Editing a nanobody against a bacterial DUF5615 domain-containing protein

The starting design is a 116-residue nanobody that lies against a bacterial DUF5615 domain-containing protein, using its framework as well as all three CDR loops. All structures and binding effects described here are computed rather than measured.

Target: MRILLDENFPVDFAKLLVGDEVTTLHVHNLGWSGIKNGELLRRASRVCEVFVTLDRNLEFQQNTKVLPFGVVVLCARSNRIADLTPYIHSLLEAANRVAPGQIETVRV

Starting nanobody: EVQLVESGGGLVQPGRSLTLSCAASGFTSSISWMGWYRQAPGKQRELVAAIYEETIYYADSVKGRFTISRDNAKNSIYLQMNSLRPEDTALYYCAAVLADTDEVYWGQGTQVTVSS

Numbering is sequential along each chain, not by an antibody scheme, and residues belong to the nanobody unless marked as the target's. Framework Y37, L47 and W106 cover target L16 and V18. W33 spans target L16, T85 and I88, while Y52 and Y57 meet target P86 and H89. CDR3 lies along target R80, I81 and A82.

The first mutant is W33N+V97S+L98I. W33 rests on target L16, T85 and I88, V97 on target I81, A82 and T85, and L98 grazes target A82. Predicted affinity shows a large decline from the starting design, which remains the template, the best design so far and the base for further edits. No reliable pose emerges, plausibly because small polar side chains leave hydrophobic surface uncovered.

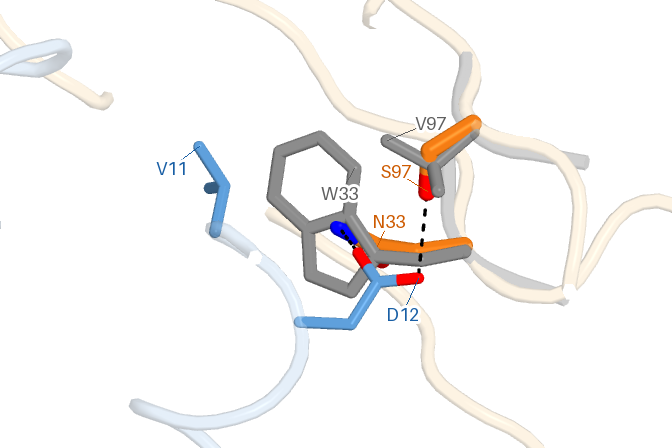
W33N+V97S near target V11 and D12, with the old binder overlaid on the new pose, old side chains gray, new ones orange and target residues blue. The close-ups each come from a single predicted structure, whose polar contacts are dashed; the text follows the consensus of the predictions, so the two can differ.

E53G+E54D changes two CDR2 residues without lasting target contacts. Against the template, this mutant is predicted to bind tighter, and both edits are carried forward. Neither new residue engages the target steadily, and V104 leaves target I81, so the contacts do not explain the gain.

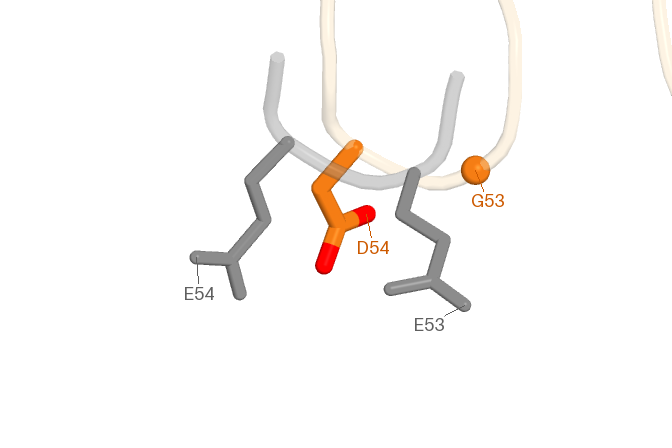
E53G+E54D, with no target residue close enough to draw.

S32P+W33V replaces a serine that brushes target A82 and the tryptophan on target L16, T85 and I88. With these edits, modelled binding weakens sharply. The nanobody has no dependable placement. Valine may be too short to replace the ring, and proline may distort CDR1.

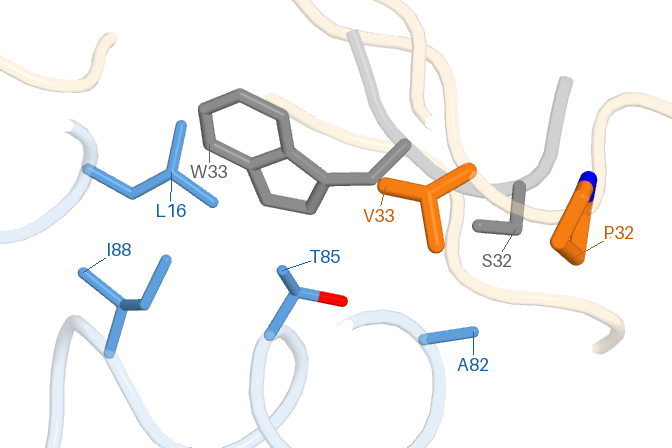
S32P+W33V with target L16, A82, T85 and I88.

In D102E+E103R+V104T, the outgoing D102 touches target P10 and I81, pairs with target R80 and hydrogen-bonds to the target I81 backbone. E103 grazes target D12 and I81, and V104 meets target D12 and L16. Computed affinity decreases relative to the template. E102 keeps the salt bridge and hydrogen bond but trades its packing for target R80, T104 stops packing against target D12, and D100 loses its backbone bond to target R80. CDR3 probably fits less closely.

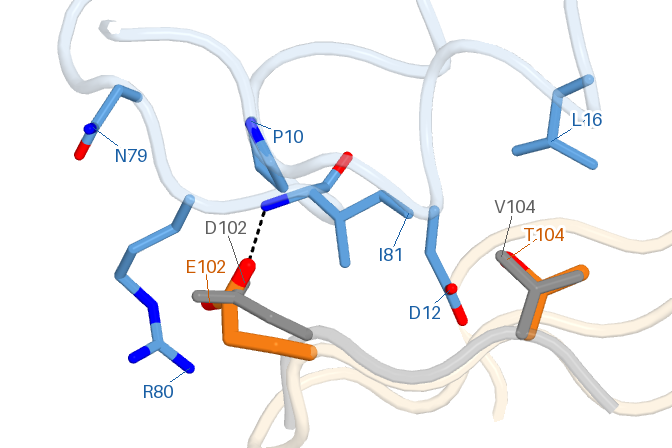
D102E+V104T with target P10, D12, L16, R80 and I81.

V97Y+D100W alters the valine on target I81 and A82 and the aspartate whose backbone bonds to target R80. The prediction is a steep decline in affinity from the template. No trustworthy pose is found, perhaps because CDR3 has no room for the rings.

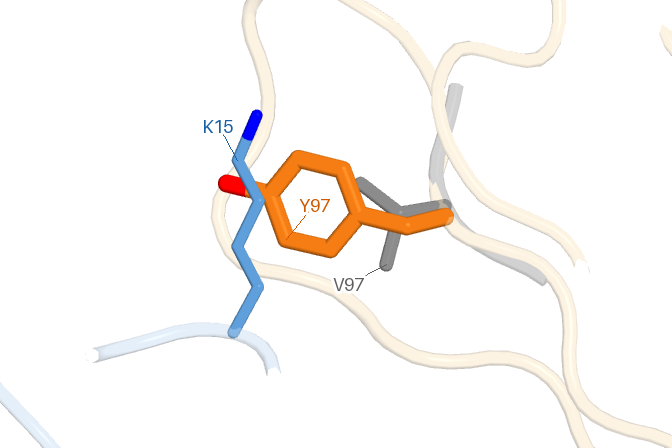
V97Y near target K15, with the old binder overlaid on the new pose.

A99M+D102W replaces an alanine that skims target R80 and A82 and the aspartate bonded to target R80 and I81. This mutant is expected to bind far more weakly than the template. Its placement is uncertain, but added bulk and the loss of a charge partner for the target arginine are likely causes.

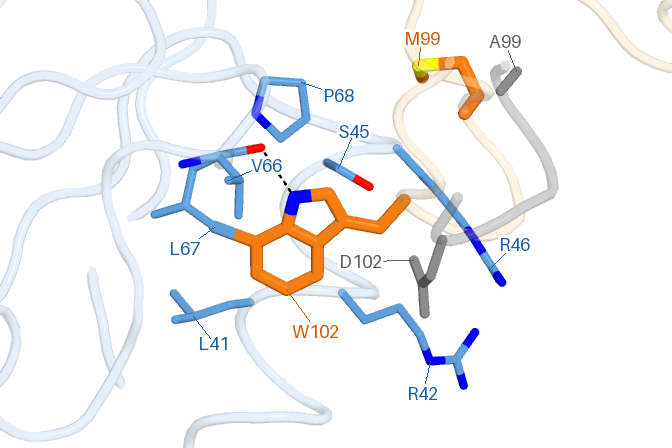
A99M+D102W near target R42, S45, R46 and L67, with the old binder overlaid on the new pose.

W33F+T101S edits the ring on target L16, T85 and I88 and a threonine in light contact with target R80 and I81. With this pair, predicted binding weakens. F33 keeps target T85 and I88 but misses target L16, and V97 leaves target A82. Reduced packing may contribute, though the two edits cannot be separated.

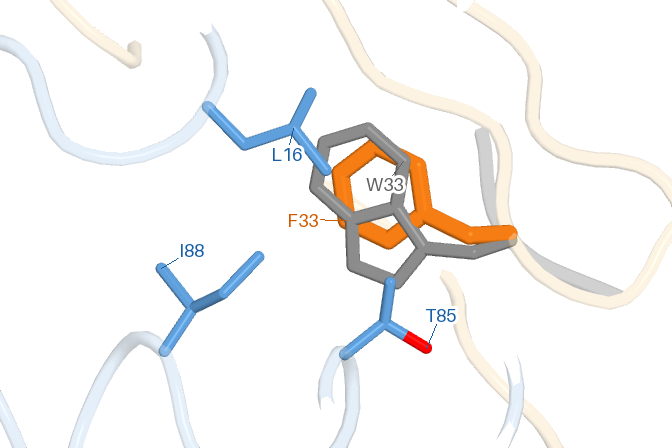
W33F with target L16, T85 and I88.

Y52F+Y57F removes two hydroxyls. Y52 lies on target P86 and hydrogen-bonds to its backbone, while Y57 lies on target H89. Modelled affinity decreases relative to the template. Both rings keep their packing partners, which points to the lost hydrogen bond as the likely cost.

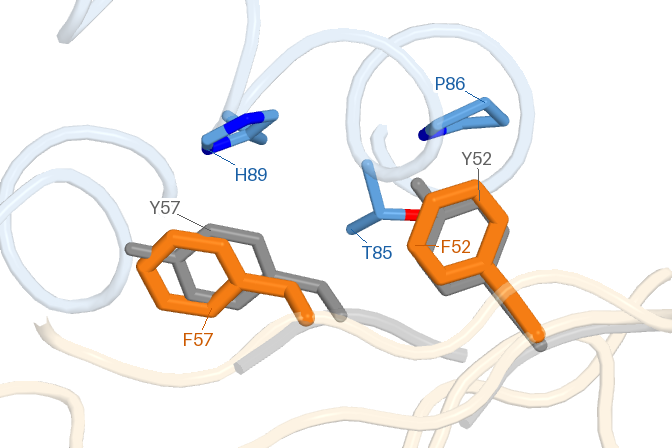
Y52F+Y57F with target T85, P86 and H89.

V97D+A99Y changes the valine against target I81 and A82 and the alanine beside target R80 and A82. Computed affinity falls far below the template's. There is no convincing pose. Burying a charge against nonpolar side chains is probably costly, and the tyrosine may crowd the loop.

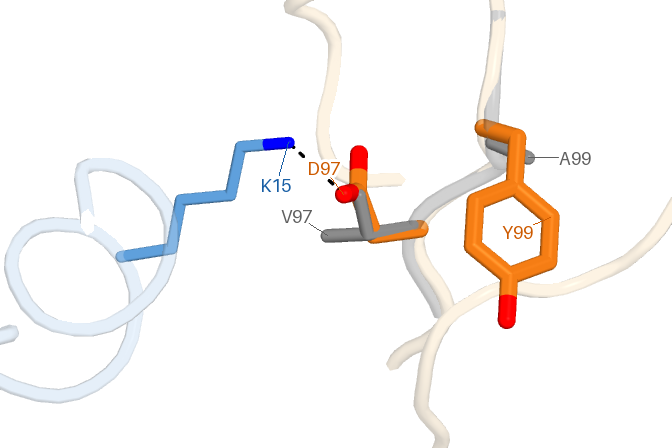
V97D+A99Y near target K15, with the old binder overlaid on the new pose.

W33Y+Y52D replaces the tryptophan on target L16, T85 and I88 and the tyrosine bonded to target P86. The mutant is predicted to bind tighter and becomes the template. Y33 covers target T85 and I88, while D52 hydrogen-bonds to target T85 and still touches target P86. D102 gains a bond to the target A82 backbone, though D100 loses its bond to target R80. Like F33, Y33 misses target L16, so that contact seems dispensable when new polar bonds compensate.

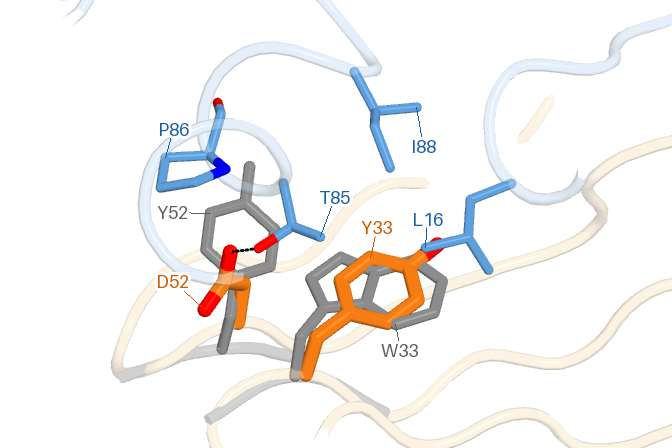
W33Y+Y52D with target L16, T85, P86 and I88.

D52Y+Y57W+V104L changes the aspartate bonded to target T85, the ring on target H89 and the valine on target L16 and I81. With these edits, expected binding weakens greatly. Y52 makes no hydrogen bond, W57 stays on target H89, and L104 shifts from target I81 toward target D12 and K15. The missing bond and extra bulk may both matter.

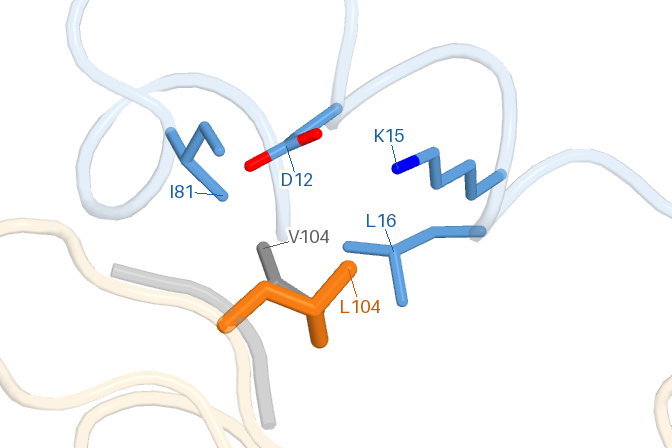
V104L with target D12, K15, L16 and I81.

In S32V+Y57N+L98D, the old serine grazes target A82, the tyrosine rests on target H89, and the leucine has no stable contact. Predicted affinity increases, and all three edits join the template. V32 now sits against target A82, N57 retains target H89, and D102 gains a salt bridge to target R80. Closer nonpolar packing and that charge pair could explain the gain, but no edit is isolated.

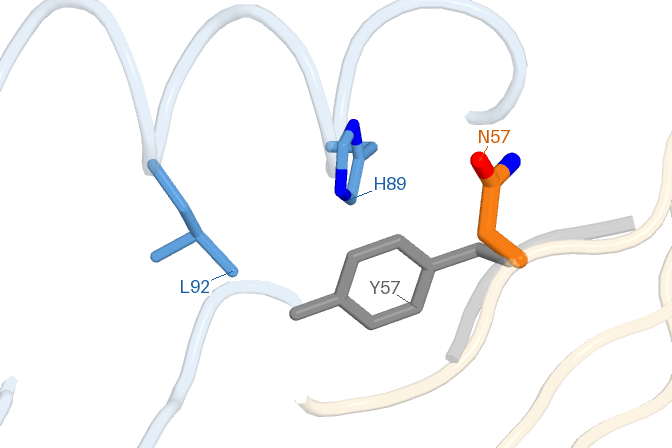
Y57N with target H89 and L92.

Y33T+V104L replaces the ring on target T85 and I88 and the valine on target D12, L16 and I81. The computed result is a decline from the template. T33 hydrogen-bonds to target T85 but misses target I88, L104 touches only target K15 and L16, and the D102 salt bridge disappears. The new bond apparently cannot offset these losses.

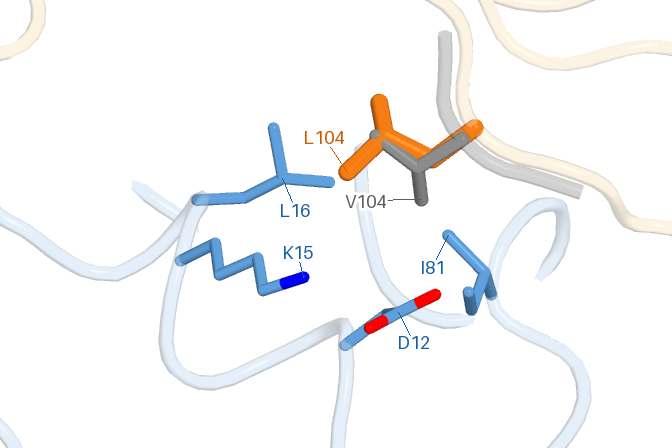
V104L with target D12, K15, L16 and I81.

D52N+A99N+V104Y alters the aspartate bonded to target T85, an alanine whose backbone now bonds to target R80, and the valine on target D12, L16 and I81. Beside the template, this mutant is modelled as binding much more weakly. Its pose is unresolved. Tyrosine may overfill the valine's site, although either asparagine could also be responsible.

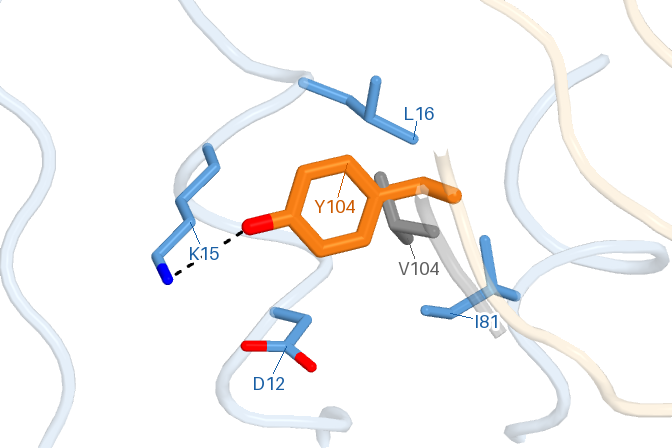
V104Y with target D12, K15, L16 and I81.

V32I+D52L edits the valine on target A82 and the aspartate on target T85 and P86. With this pair, predicted binding weakens severely. No pose is reliable. Leucine's side chain cannot hydrogen-bond to the target threonine, a plausible cause, and isoleucine may be too large.

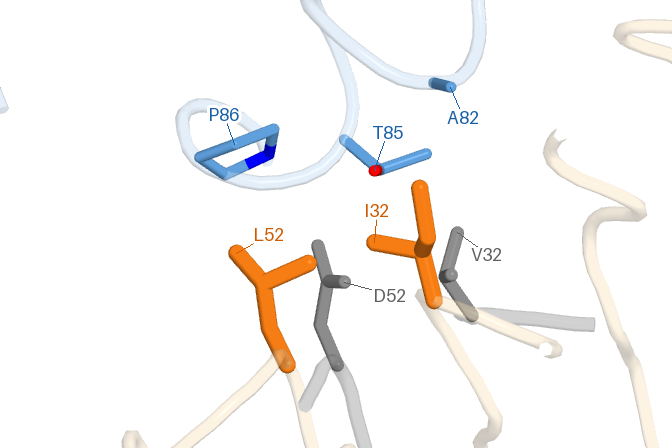
V32I+D52L with target A82, T85 and P86.

Y33W+D52F+N57R changes the residues on target T85, P86, I88 and H89. Computed affinity drops steeply relative to the template. W33 regains target L16 and R57 keeps target H89, but F52 touches only target P86. Restored tryptophan packing seems not to cover the lost bond to target T85, and the arginine may add a cost.

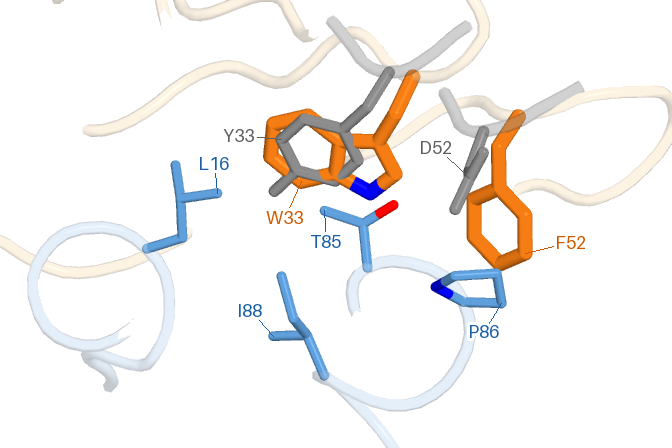
Y33W+D52F with target L16, T85, P86 and I88.

D52M+D102F replaces two aspartates, one bonded to target T85 and the other to target R80, I81 and A82. Expected affinity shows a large decline from the template. The nanobody finds no clear position, probably because hydrophobic side chains cannot reproduce those polar bonds.

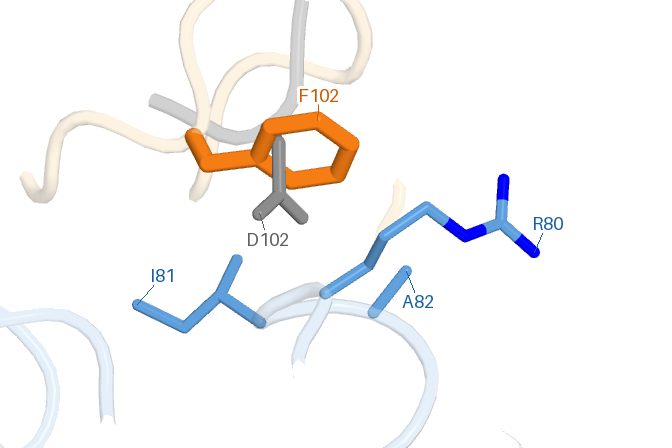
D102F with target R80, I81 and A82.

D52G+N57P changes the aspartate on target T85 and P86 and the asparagine on target H89. The mutant is predicted to bind far more weakly than the template. G52 only brushes target P86, while P57 still meets target H89. Losing the bond to target T85 likely hurts, and either edit could disturb the CDR2 backbone.

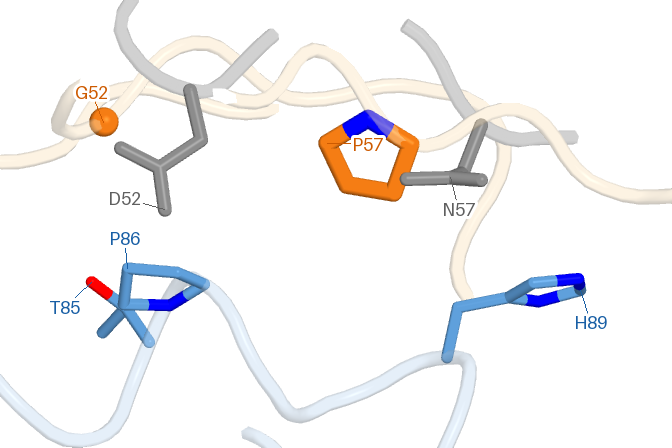
D52G+N57P with target T85, P86 and H89.

Y33L+D102V replaces the ring on target T85 and I88 and the aspartate bonded to target R80, I81 and A82. With these edits, modelled binding weakens greatly. No credible pose results. Valine can form neither the salt bridge nor side-chain hydrogen bonds, and leucine may be a poor substitute for a flat ring.

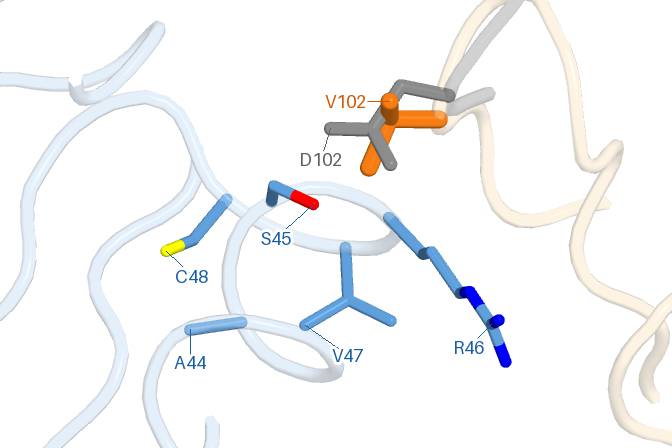
D102V near target S45, R46 and V47, with the old binder overlaid on the new pose.

The best design overall carries S32V+W33Y+Y52D+E53G+E54D+Y57N+L98D. It is predicted to bind far better than the start, and its interface is modelled with confidence.

Final nanobody: EVQLVESGGGLVQPGRSLTLSCAASGFTSSIVYMGWYRQAPGKQRELVAAIDGDTINYADSVKGRFTISRDNAKNSIYLQMNSLRPEDTALYYCAAVDADTDEVYWGQGTQVTVSS

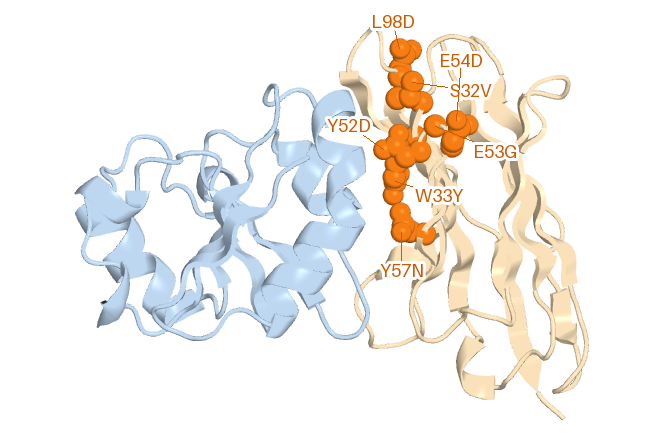
The final complex, with the target pale blue, the nanobody pale orange and side chains that differ from the start as orange spheres.

The predictions favor a binder that covers this target's hydrophobic surface and places short acidic side chains beside it. Framework Y37 and W106 lie on target L16, and L47 pairs its backbone with target V18, though these positions are untested. In the loops, the favored set is tyrosine at 33 over target T85 and I88, with compact valines at 32 against target A82, at 97 against target I81, and at 104 among target D12, L16 and I81. Aspartate at 52 bonds to target T85, and aspartate at 102 engages target R80 and the backbone of target I81 and A82. Position 57 reaches target H89 with varied side chains, and asparagine suffices.

The predictions argue against nonaromatic residues at 33, polar or bulky ones at 97, larger ones at 99 or 104, and replacing the aspartates at 52 and 102. Every mutant combines edits, so these preferences are inferred from recurring patterns and are not established position by position.